Side-chain replacements in a minibinder against ribosomal protein bL9

Target, large ribosomal subunit protein bL9 from Chlorobium phaeobacteroides: MKVILRKDVAALGDAGEVVAVKNGYANNYLIPQGMAIRATEGTLKALETERKQQVKKVEMLRKTARELAAKIEQMTLKVFAKAGESGKLFGTVTSGDIADALKAQGIEIDRRKITLEAPVKTLGKYEADAKVFSDVAVKISFEVEAEGSEA

Starting minibinder, 69 residues: GPSPSDRAEAAALAPEMTVDLARIKRERAPDDELNIAIAKFFNRIGDLPDELQPGLHALLRRLFREVRQ

Structure prediction before any mutation:
Amino acid sequence: MKVILRKDVAALGDAGEVVAVKNGYANNYLIPQGMAIRATEGTLKALETERKQQVKKVEMLRKTARELAAKIEQMTLKVFAKAGESGKLFGTVTSGDIADALKAQGIEIDRRKITLEAPVKTLGKYEADAKVFSDVAVKISFEVEAEGSEA
Amino acid sequence: GPSPSDRAEAAALAPEMTVDLARIKRERAPDDELNIAIAKFFNRIGDLPDELQPGLHALLRRLFREVRQ
């Protein structure tokens, strides 16, 4: 009997593989345990359709990420922070603050995908790196300004 | 019908499955070791004549459920 693995099975193979097994092994263990399904013409065709849909979905996500990266590259993001008379911040600018400023511009990026090269301790202009997708990265140009200057 | 050799193998399988799965439970062996042992026993059962298989299948199902308790 041929089955499609739903999980990695050490004796058989990886999830998504089609393997031939004894009927008793499939019917009494693999299928009831949710580790495999019977490979029929219908299930094999459904598996191929699912794989094609996943490829199309990833390509659409990549295309959207490239568009977003282009928007980010053309902007200078403003980040407001409390600073002393010397321009020294009372704290630091984090990747979370950058994510929040981007969100205010209608751009949602996970703060964990934003990387600062060095701690931001003073007012001025800086760059951060953002990984928008697996192979789509962009530099965020931002300027740290004192609170009360946004008007 | 089943040969004397087939009947001897079936008779040997029952205690061997029982001992091996009890050891796996007692030692709290990794899931990979359990899966390999189960694969081995289902394949050996599957090499037997059809009339000898249902009882051994039922025993092996009971044993691996007990391991997972």
């Amino acid at each position: 009997m041929k089955v499609i693995l739903r999980k990695d099975v050490a004796a058989l193979g990886d999830a998504g593989e089609v393997v031939a097994v004894k009927n008793g092994y499939a019917n009494n263990y693999l299928i009831p345990q949710g580790m495999a399904i019977r490979a029929t013409e219908g299930t094999l065709k459904a598996l191929e359709t699912e794989r094609k849909q996943q490829v199309k979905k990833v390509e659409m996500l990549r295309k959207t990420a490239r568009e977003l990266a282009a928007k980010i590259e053309q902007m200078t993001l403003k980040v407001f922070a409390k600073a002393g008379e010397s321009g020294k911040l009372f704290g630091t600018v984090t990747s979370g603050d950058i994510a929040d400023a981007l969100k205010a511009q209608g751009i949602e990026i996970d703060r964990r995908k934003i990387t600062l090269e060095a701690p931001v301790k003073t007012l001025g202009k800086y760059e951060a790196d953002a990984k928008v997708f697996s192979d789509v990265a962009v530099k965020i140009s931002f300027e740290v300004e004192a609170e009360g200057s946004e008007a | 019908g089943p040969s004397p050799s087939d009947r001897a193998e079936a008779a040997a399988l029952a205690p061997e499955m029982t001992v091996d799965l009890a050891r796996i439970k007692r030692e709290r062996a990794p899931d990979d070791e359990l899966n390999i042992a189960i694969a081995k026993f289902f394949n050996r059962i599957g090499d037997l004549p059809d009339e000898l298989q249902p009882g051994l299948h039922a025993l092996l199902r009971r044993l691996f459920r007990e391991v997972r308790q």

The site comprises target Gly24, Tyr25, Asn28, Tyr29 and Gln33 on a helical surface, with Val9, Ala10, Ala11, Lys22 and Met35 in nearby loops. The binder faces it with helices 2 and 3. Structures and outcomes are computed rather than measured, so every statement about binding is a prediction from a modeled interface. Each trial modifies the baseline, the best design so far, and is compared with it.

Trial 1. Ile38Tyr replaces a helix 2 residue lying against target Tyr29, and Arg61Thr a helix 3 residue that touches and hydrogen-bonds to target Asn28. The predicted effect is unfavorable for binding, and the starting design remains the baseline. The variant cannot be placed reliably on the target. A bulky ring at position 38 may crowd Tyr29, but the replacements are not tested separately.

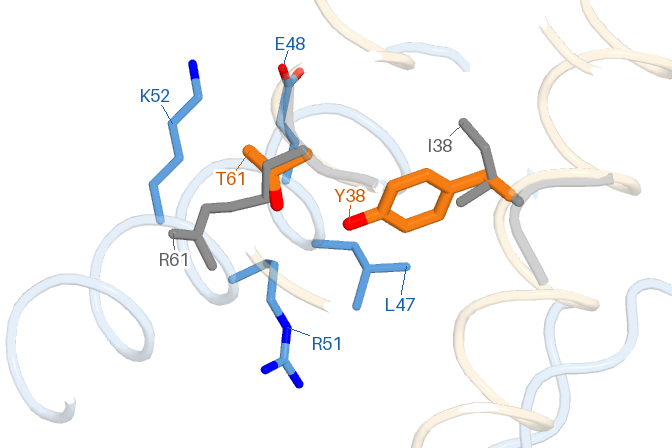
Ile38Tyr and Arg61Thr, with the old binder laid onto the new pose, showing old side chains in gray, new ones in orange and target Leu47, Glu48, Arg51 and Lys52 in blue. Here and below, any dashes link polar atoms that lie close in one sampled model; the text follows the consensus of the predictions, so the two can differ.

Trial 2. Asp32Glu, Ile38Val, His57Tyr and Phe64Ile are combined. Binder Asp32 touches target Ala10, Ile38 and Phe64 meet target Tyr29, and His57 hydrogen-bonds to target Asn28. Predicted affinity, with the baseline as reference, is roughly maintained, and the replacements are not kept. Each new residue retains its partner, although Tyr57 gives up the hydrogen bond and reaches target Gly24, which binder Phe42 leaves. Binder Arg68 gains a hydrogen bond to Tyr29, so gains and losses may cancel.

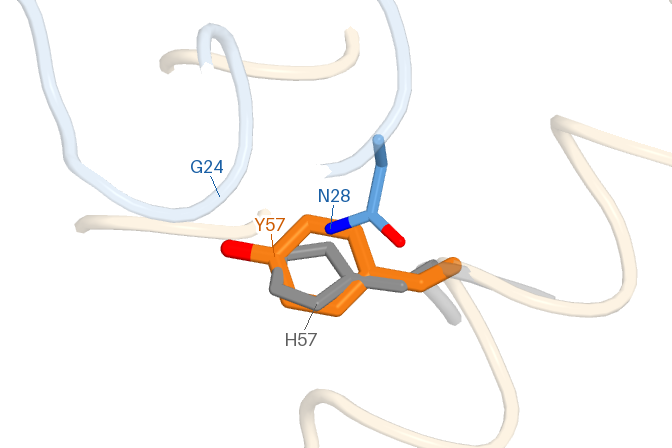
His57Tyr with target Gly24 and Asn28.

Trial 3. Phe42Ile, Gly46Gln, Asp47Trp and Arg61Leu come together. In helix 2, Phe42 rests against target Gly24, Tyr25, Asn28 and Tyr29, Gly46 grazes target Lys22, and Asp47 forms a salt bridge with that lysine. Arg61 bonds to Asn28. The set is a predicted loss for binding and is dropped. No dependable pose emerges, plausibly because a broad aromatic contact and a charge pair are removed at once.

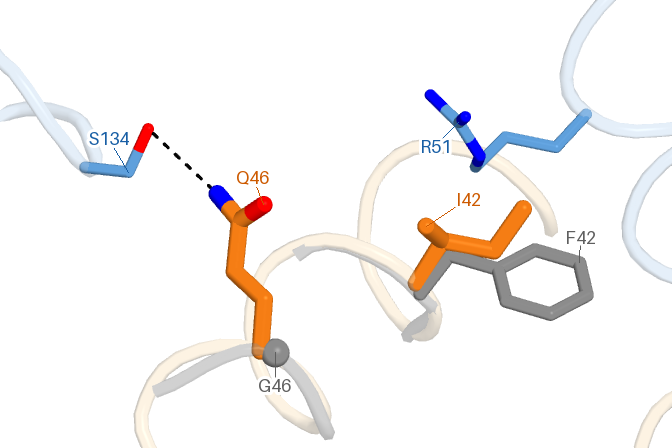
Phe42Ile and Gly46Gln, with the old binder overlaid on the new pose, near target Arg51 and Ser134.

Trial 4. Asn35Leu and Ala39Ile, both in helix 2, accompany Phe42Leu and Arg61Gln. Binder Asn35 hydrogen-bonds to target Tyr29, Ala39 sits against target Tyr25, Phe42 spans both tyrosines, and Arg61 bonds to target Asn28. The computed effect is unfavorable for binding, and the baseline stands. The new contacts are uncertain. Lost polar bonding and altered packing around the tyrosines could both contribute.

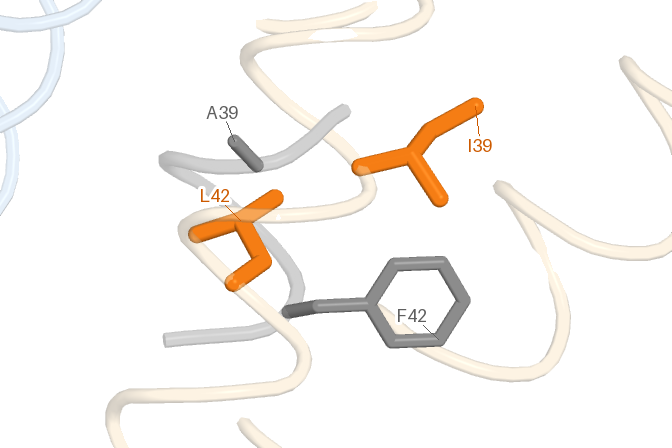
Phe42Leu and Ala39Ile, with the old binder laid onto the new pose and no target residue near enough to draw.

Trial 5. Ile38Met alone changes a helix 2 contact with target Tyr29. Predicted affinity increases relative to the baseline, and Met38 is carried forward. The methionine still lies against Tyr29, while binder Phe64 gains contact with target Gln33. An unbranched, flexible side chain may let the neighboring residues settle more closely around the tyrosine.

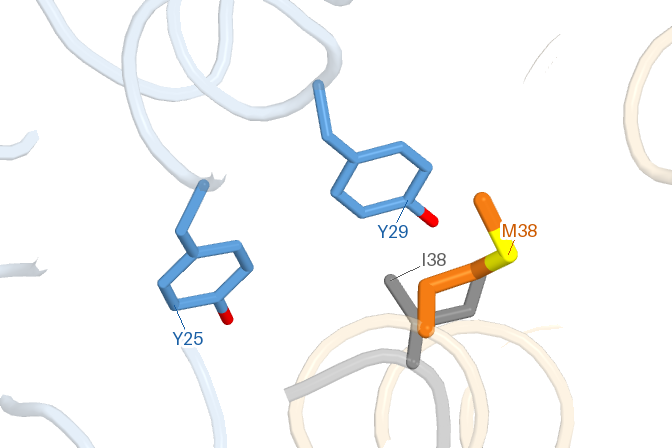
Ile38Met with target Tyr25 and Tyr29.

Trial 6. Phe42Met replaces the binder ring that covers target Gly24, Tyr25, Asn28 and Tyr29. It is a large predicted loss for binding and is not kept. The binder no longer has a well-defined position. Because this replacement stands alone, it suggests that hydrophobicity is insufficient here: a flat, rigid ring probably fits the surface beside the glycine and tyrosines better than a flexible chain.

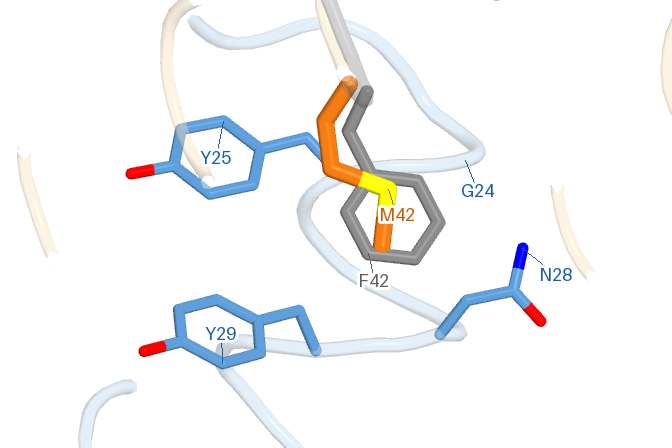
Phe42Met with target Gly24, Tyr25, Asn28 and Tyr29.

Trial 7. The replacements are Pro15Ala, Met38Val, Asn43Glu and Arg61Lys. Binder Pro15, in helix 1, makes no consistent target contact, and Asn43, in helix 2, only brushes target Lys22 and Tyr25. Met38 meets target Tyr29, and Arg61 bonds to target Asn28. The predicted effect is strongly unfavorable for binding, leaving the baseline unchanged. No trustworthy pose is obtained. Giving up Met38 may contribute, but the contacts do not explain the size of the drop.

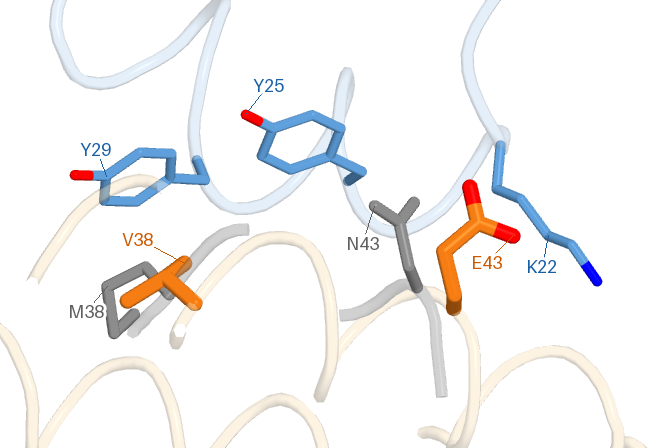
Met38Val and Asn43Glu with target Lys22, Tyr25 and Tyr29.

Trial 8. Asp32Glu, Leu34Phe, Phe42Tyr and Asn43Asp all lie in helix 2. In this baseline Asp32 has no stable partner, Leu34 skims target Tyr29, Asn43 skims target Lys22 and Tyr25, and Phe42 covers the center of the site. Modeled affinity falls sharply, and the set is discarded. The binding geometry is unresolved. Given trial 6, position 42 is the main suspect, since an added hydroxyl may be hard to bury there, but it is not isolated.

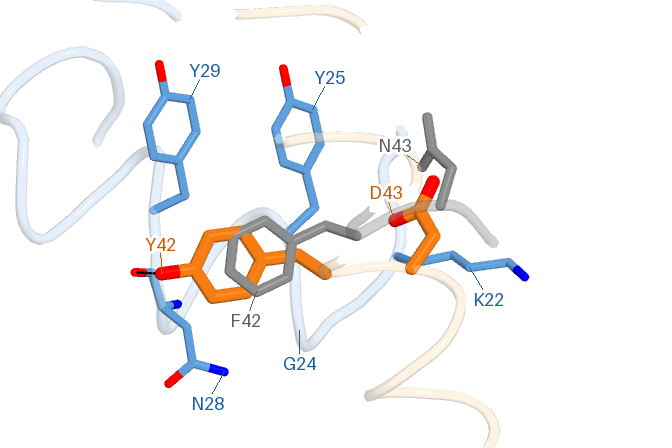
Phe42Tyr and Asn43Asp with target Lys22, Gly24, Tyr25, Asn28 and Tyr29.

Trial 9. Asn35Met, Ala39Tyr, Asn43Tyr and Gly46Tyr run along one face of helix 2. Asn35 bonds to target Tyr29, Ala39 touches target Tyr25, and Asn43 and Gly46 lie just within reach of target Lys22. The combination is a large predicted loss for binding and is rejected. The model gives no reliable placement. Several large rings in place of small residues may hold the helix away from the target.

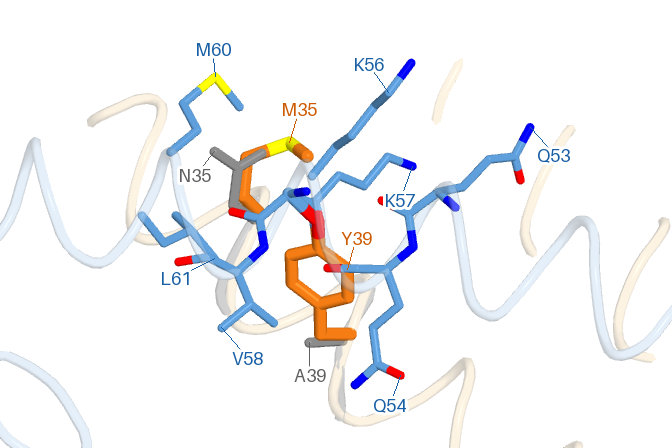
Ala39Tyr and Asn35Met, with the old binder overlaid on the new pose, near target residues including Gln53, Gln54, Lys57 and Leu61.

Trial 10. Asn35Phe, Ala39Trp, Phe42Asn and Phe64Met alter the binder residues around the target tyrosines. Asn35 bonds to Tyr29, Ala39 meets Tyr25, Phe42 touches both, and Phe64 lies against Tyr29 and target Gln33. The expected effect is strongly unfavorable for binding, so none is retained. New contacts cannot be assigned. Removal of the ring at 42 and added bulk at 39 are both plausible causes.

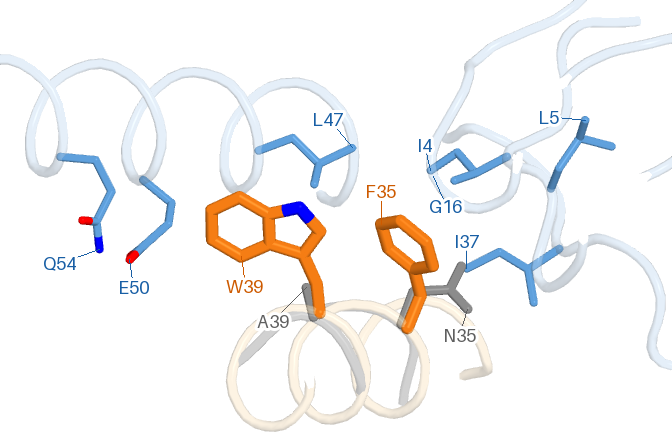
Asn35Phe and Ala39Trp, with the old binder laid onto the new pose, near target residues including Ile4, Leu5, Ile37 and Leu47.

Trial 11. Pro30Ser, Met38Val, Glu51Lys and His57Tyr are combined. Binder Pro30, in a loop, and Glu51, in helix 3, have no regular target partners, while Met38 touches target Tyr29 and His57 target Asn28. Predicted affinity decreases greatly against the baseline, which is retained. The pose is uncertain, and the contacts offer no clear explanation. Val38 and Tyr57 are tolerated in trial 2, so their context or the other two replacements may matter.

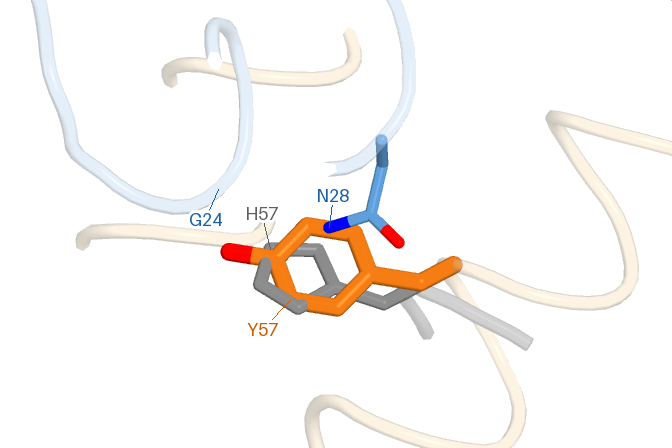
His57Tyr beside target Gly24 and Asn28.

Trial 12. Arg28Gly changes a binder loop residue with no lasting target contact, and Arg61Val changes the arginine that touches and hydrogen-bonds to target Asn28. The pair is a predicted gain for binding and enters the baseline. Gly28 also lacks a partner and Val61 only grazes Asn28, but binder His57 now hydrogen-bonds to it. The arginine's bond thus appears dispensable, although the gain could come from either the shorter side chain or a more flexible loop.

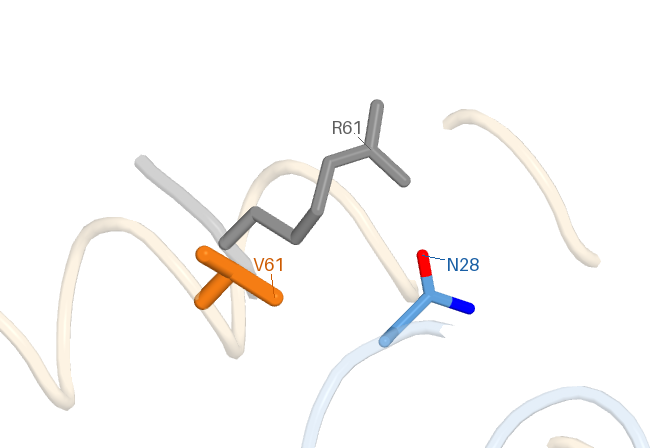
Arg61Val with target Asn28.

Trial 13. The replacements are Asn35Gln, Met38Ile, His57Asn and Phe64Ile. Binder Asn35 bonds to target Tyr29, Met38 and Phe64 lie against it, Phe64 also reaches target Gln33, and His57 bonds to target Asn28. The predicted effect is favorable for binding, and all four are carried forward. Gln35 both bonds to and rests against Tyr29, the two isoleucines touch it, and binder Arg68 adds a hydrogen bond to it. Asn57 touches Asn28 without bonding, position 64 loses Gln33, and binder Ile36 loosens from target Ala10. Fuller enclosure of Tyr29 may outweigh these losses, though no single replacement can be credited.

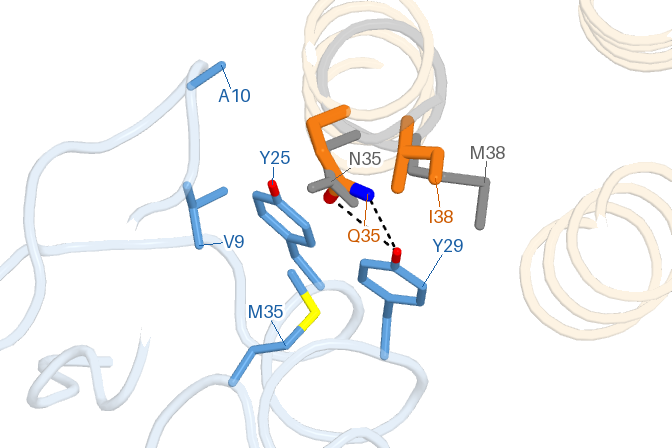
Asn35Gln and Met38Ile with target Val9, Ala10, Tyr25, Tyr29 and Met35.

Trial 14. Glu9Arg reverses a helix 1 charge with no consistent target partner, and Asp32Glu lengthens a residue touching target Ala10. Computed affinity, with the baseline as reference, is about the same, and neither is kept. Arg9 gains no partner, Glu32 still touches Ala10, and binder Val61 loses its packing against target Asn28. Either acidic side chain seems adequate at this edge of the site.

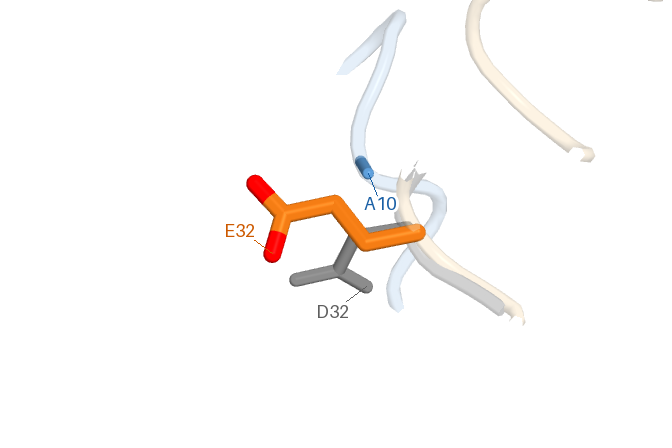
Asp32Glu with target Ala10.

Trial 15. Glu9Arg and Asp20Glu, at helix 1 positions that do not engage the target, join Ile36Thr and Asn43Asp in helix 2. Ile36 lightly touches target Ala10 and Ala11, as Asn43 does target Lys22 and Tyr25. The set is predicted to be roughly binding-neutral and is not adopted. Thr36 keeps the glancing contacts, and Asp43 forms a salt bridge with Lys22. That bridge may add little because the lysine already pairs with binder Asp47.

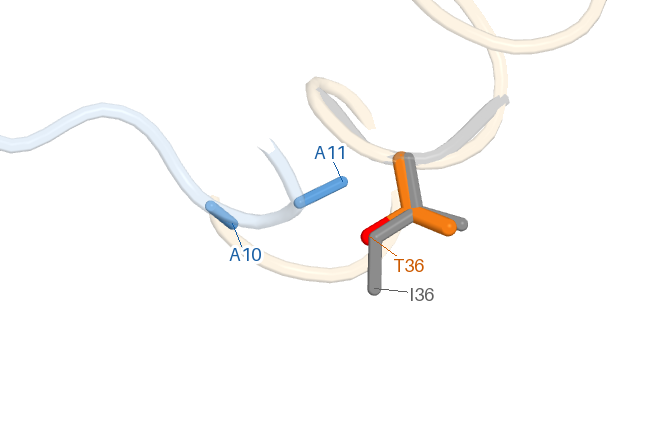
Ile36Thr with target Ala10 and Ala11.

Trial 16. Ala39Ile alone changes the helix 2 residue facing target Tyr25. The predicted effect is strongly unfavorable for binding, and Ala39 stays. No convincing bound arrangement is found. The helix probably approaches Tyr25 closely enough to admit a methyl group but not a larger side chain, consistent with trials 4, 9 and 10.

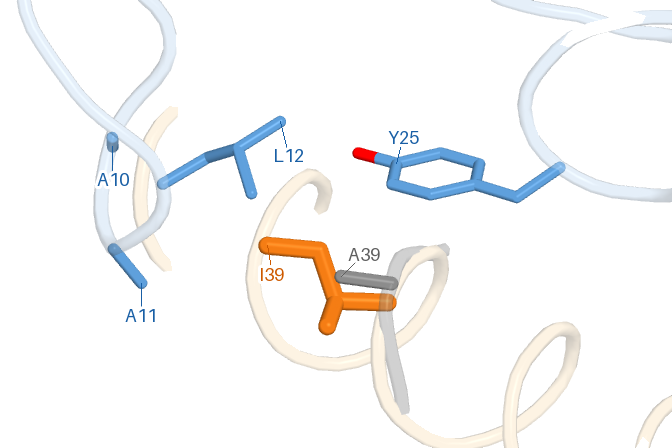
Ala39Ile with target Ala10, Ala11, Leu12 and Tyr25.

The best design is that of trial 13, which ranks far above the start in predicted binding and has a confidently modeled interface. It differs from the start by Arg28Gly, Asn35Gln, His57Asn, Arg61Val and Phe64Ile.

Final sequence: GPSPSDRAEAAALAPEMTVDLARIKREGAPDDELQIAIAKFFNRIGDLPDELQPGLNALLVRLIREVRQ

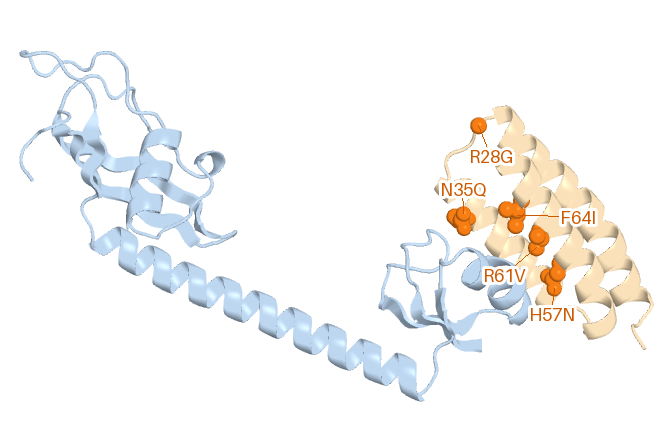
The whole final complex, with the target in pale blue, the binder in pale orange and side chains that differ from the start as orange spheres.

The predictions favor a binder that fits closely around target Tyr25 and Tyr29. The clearest preferences, each supported by a single replacement, are phenylalanine at binder position 42 and a small alanine at 39. Around Tyr29, they favor aliphatic side chains at binder positions 38 and 64, with hydrogen bonds from Gln35 and from Arg68, which also bonds to target Gln33. Methionine outranks isoleucine at 38 in the starting context, although the best combination carries isoleucine.

At the edges, compact binder residues such as Asn57 and Val61 suffice against target Asn28, and either acid at 32 suits target Ala10. Binder Asp47 pairs with target Lys22, while a second acid nearby shows no evident benefit. The predictions argue against replacing Phe42, even with methionine, or enlarging Ala39. They also disfavor hydrophobic residues at 35 and tyrosine at 38, though that evidence comes only from combined replacements.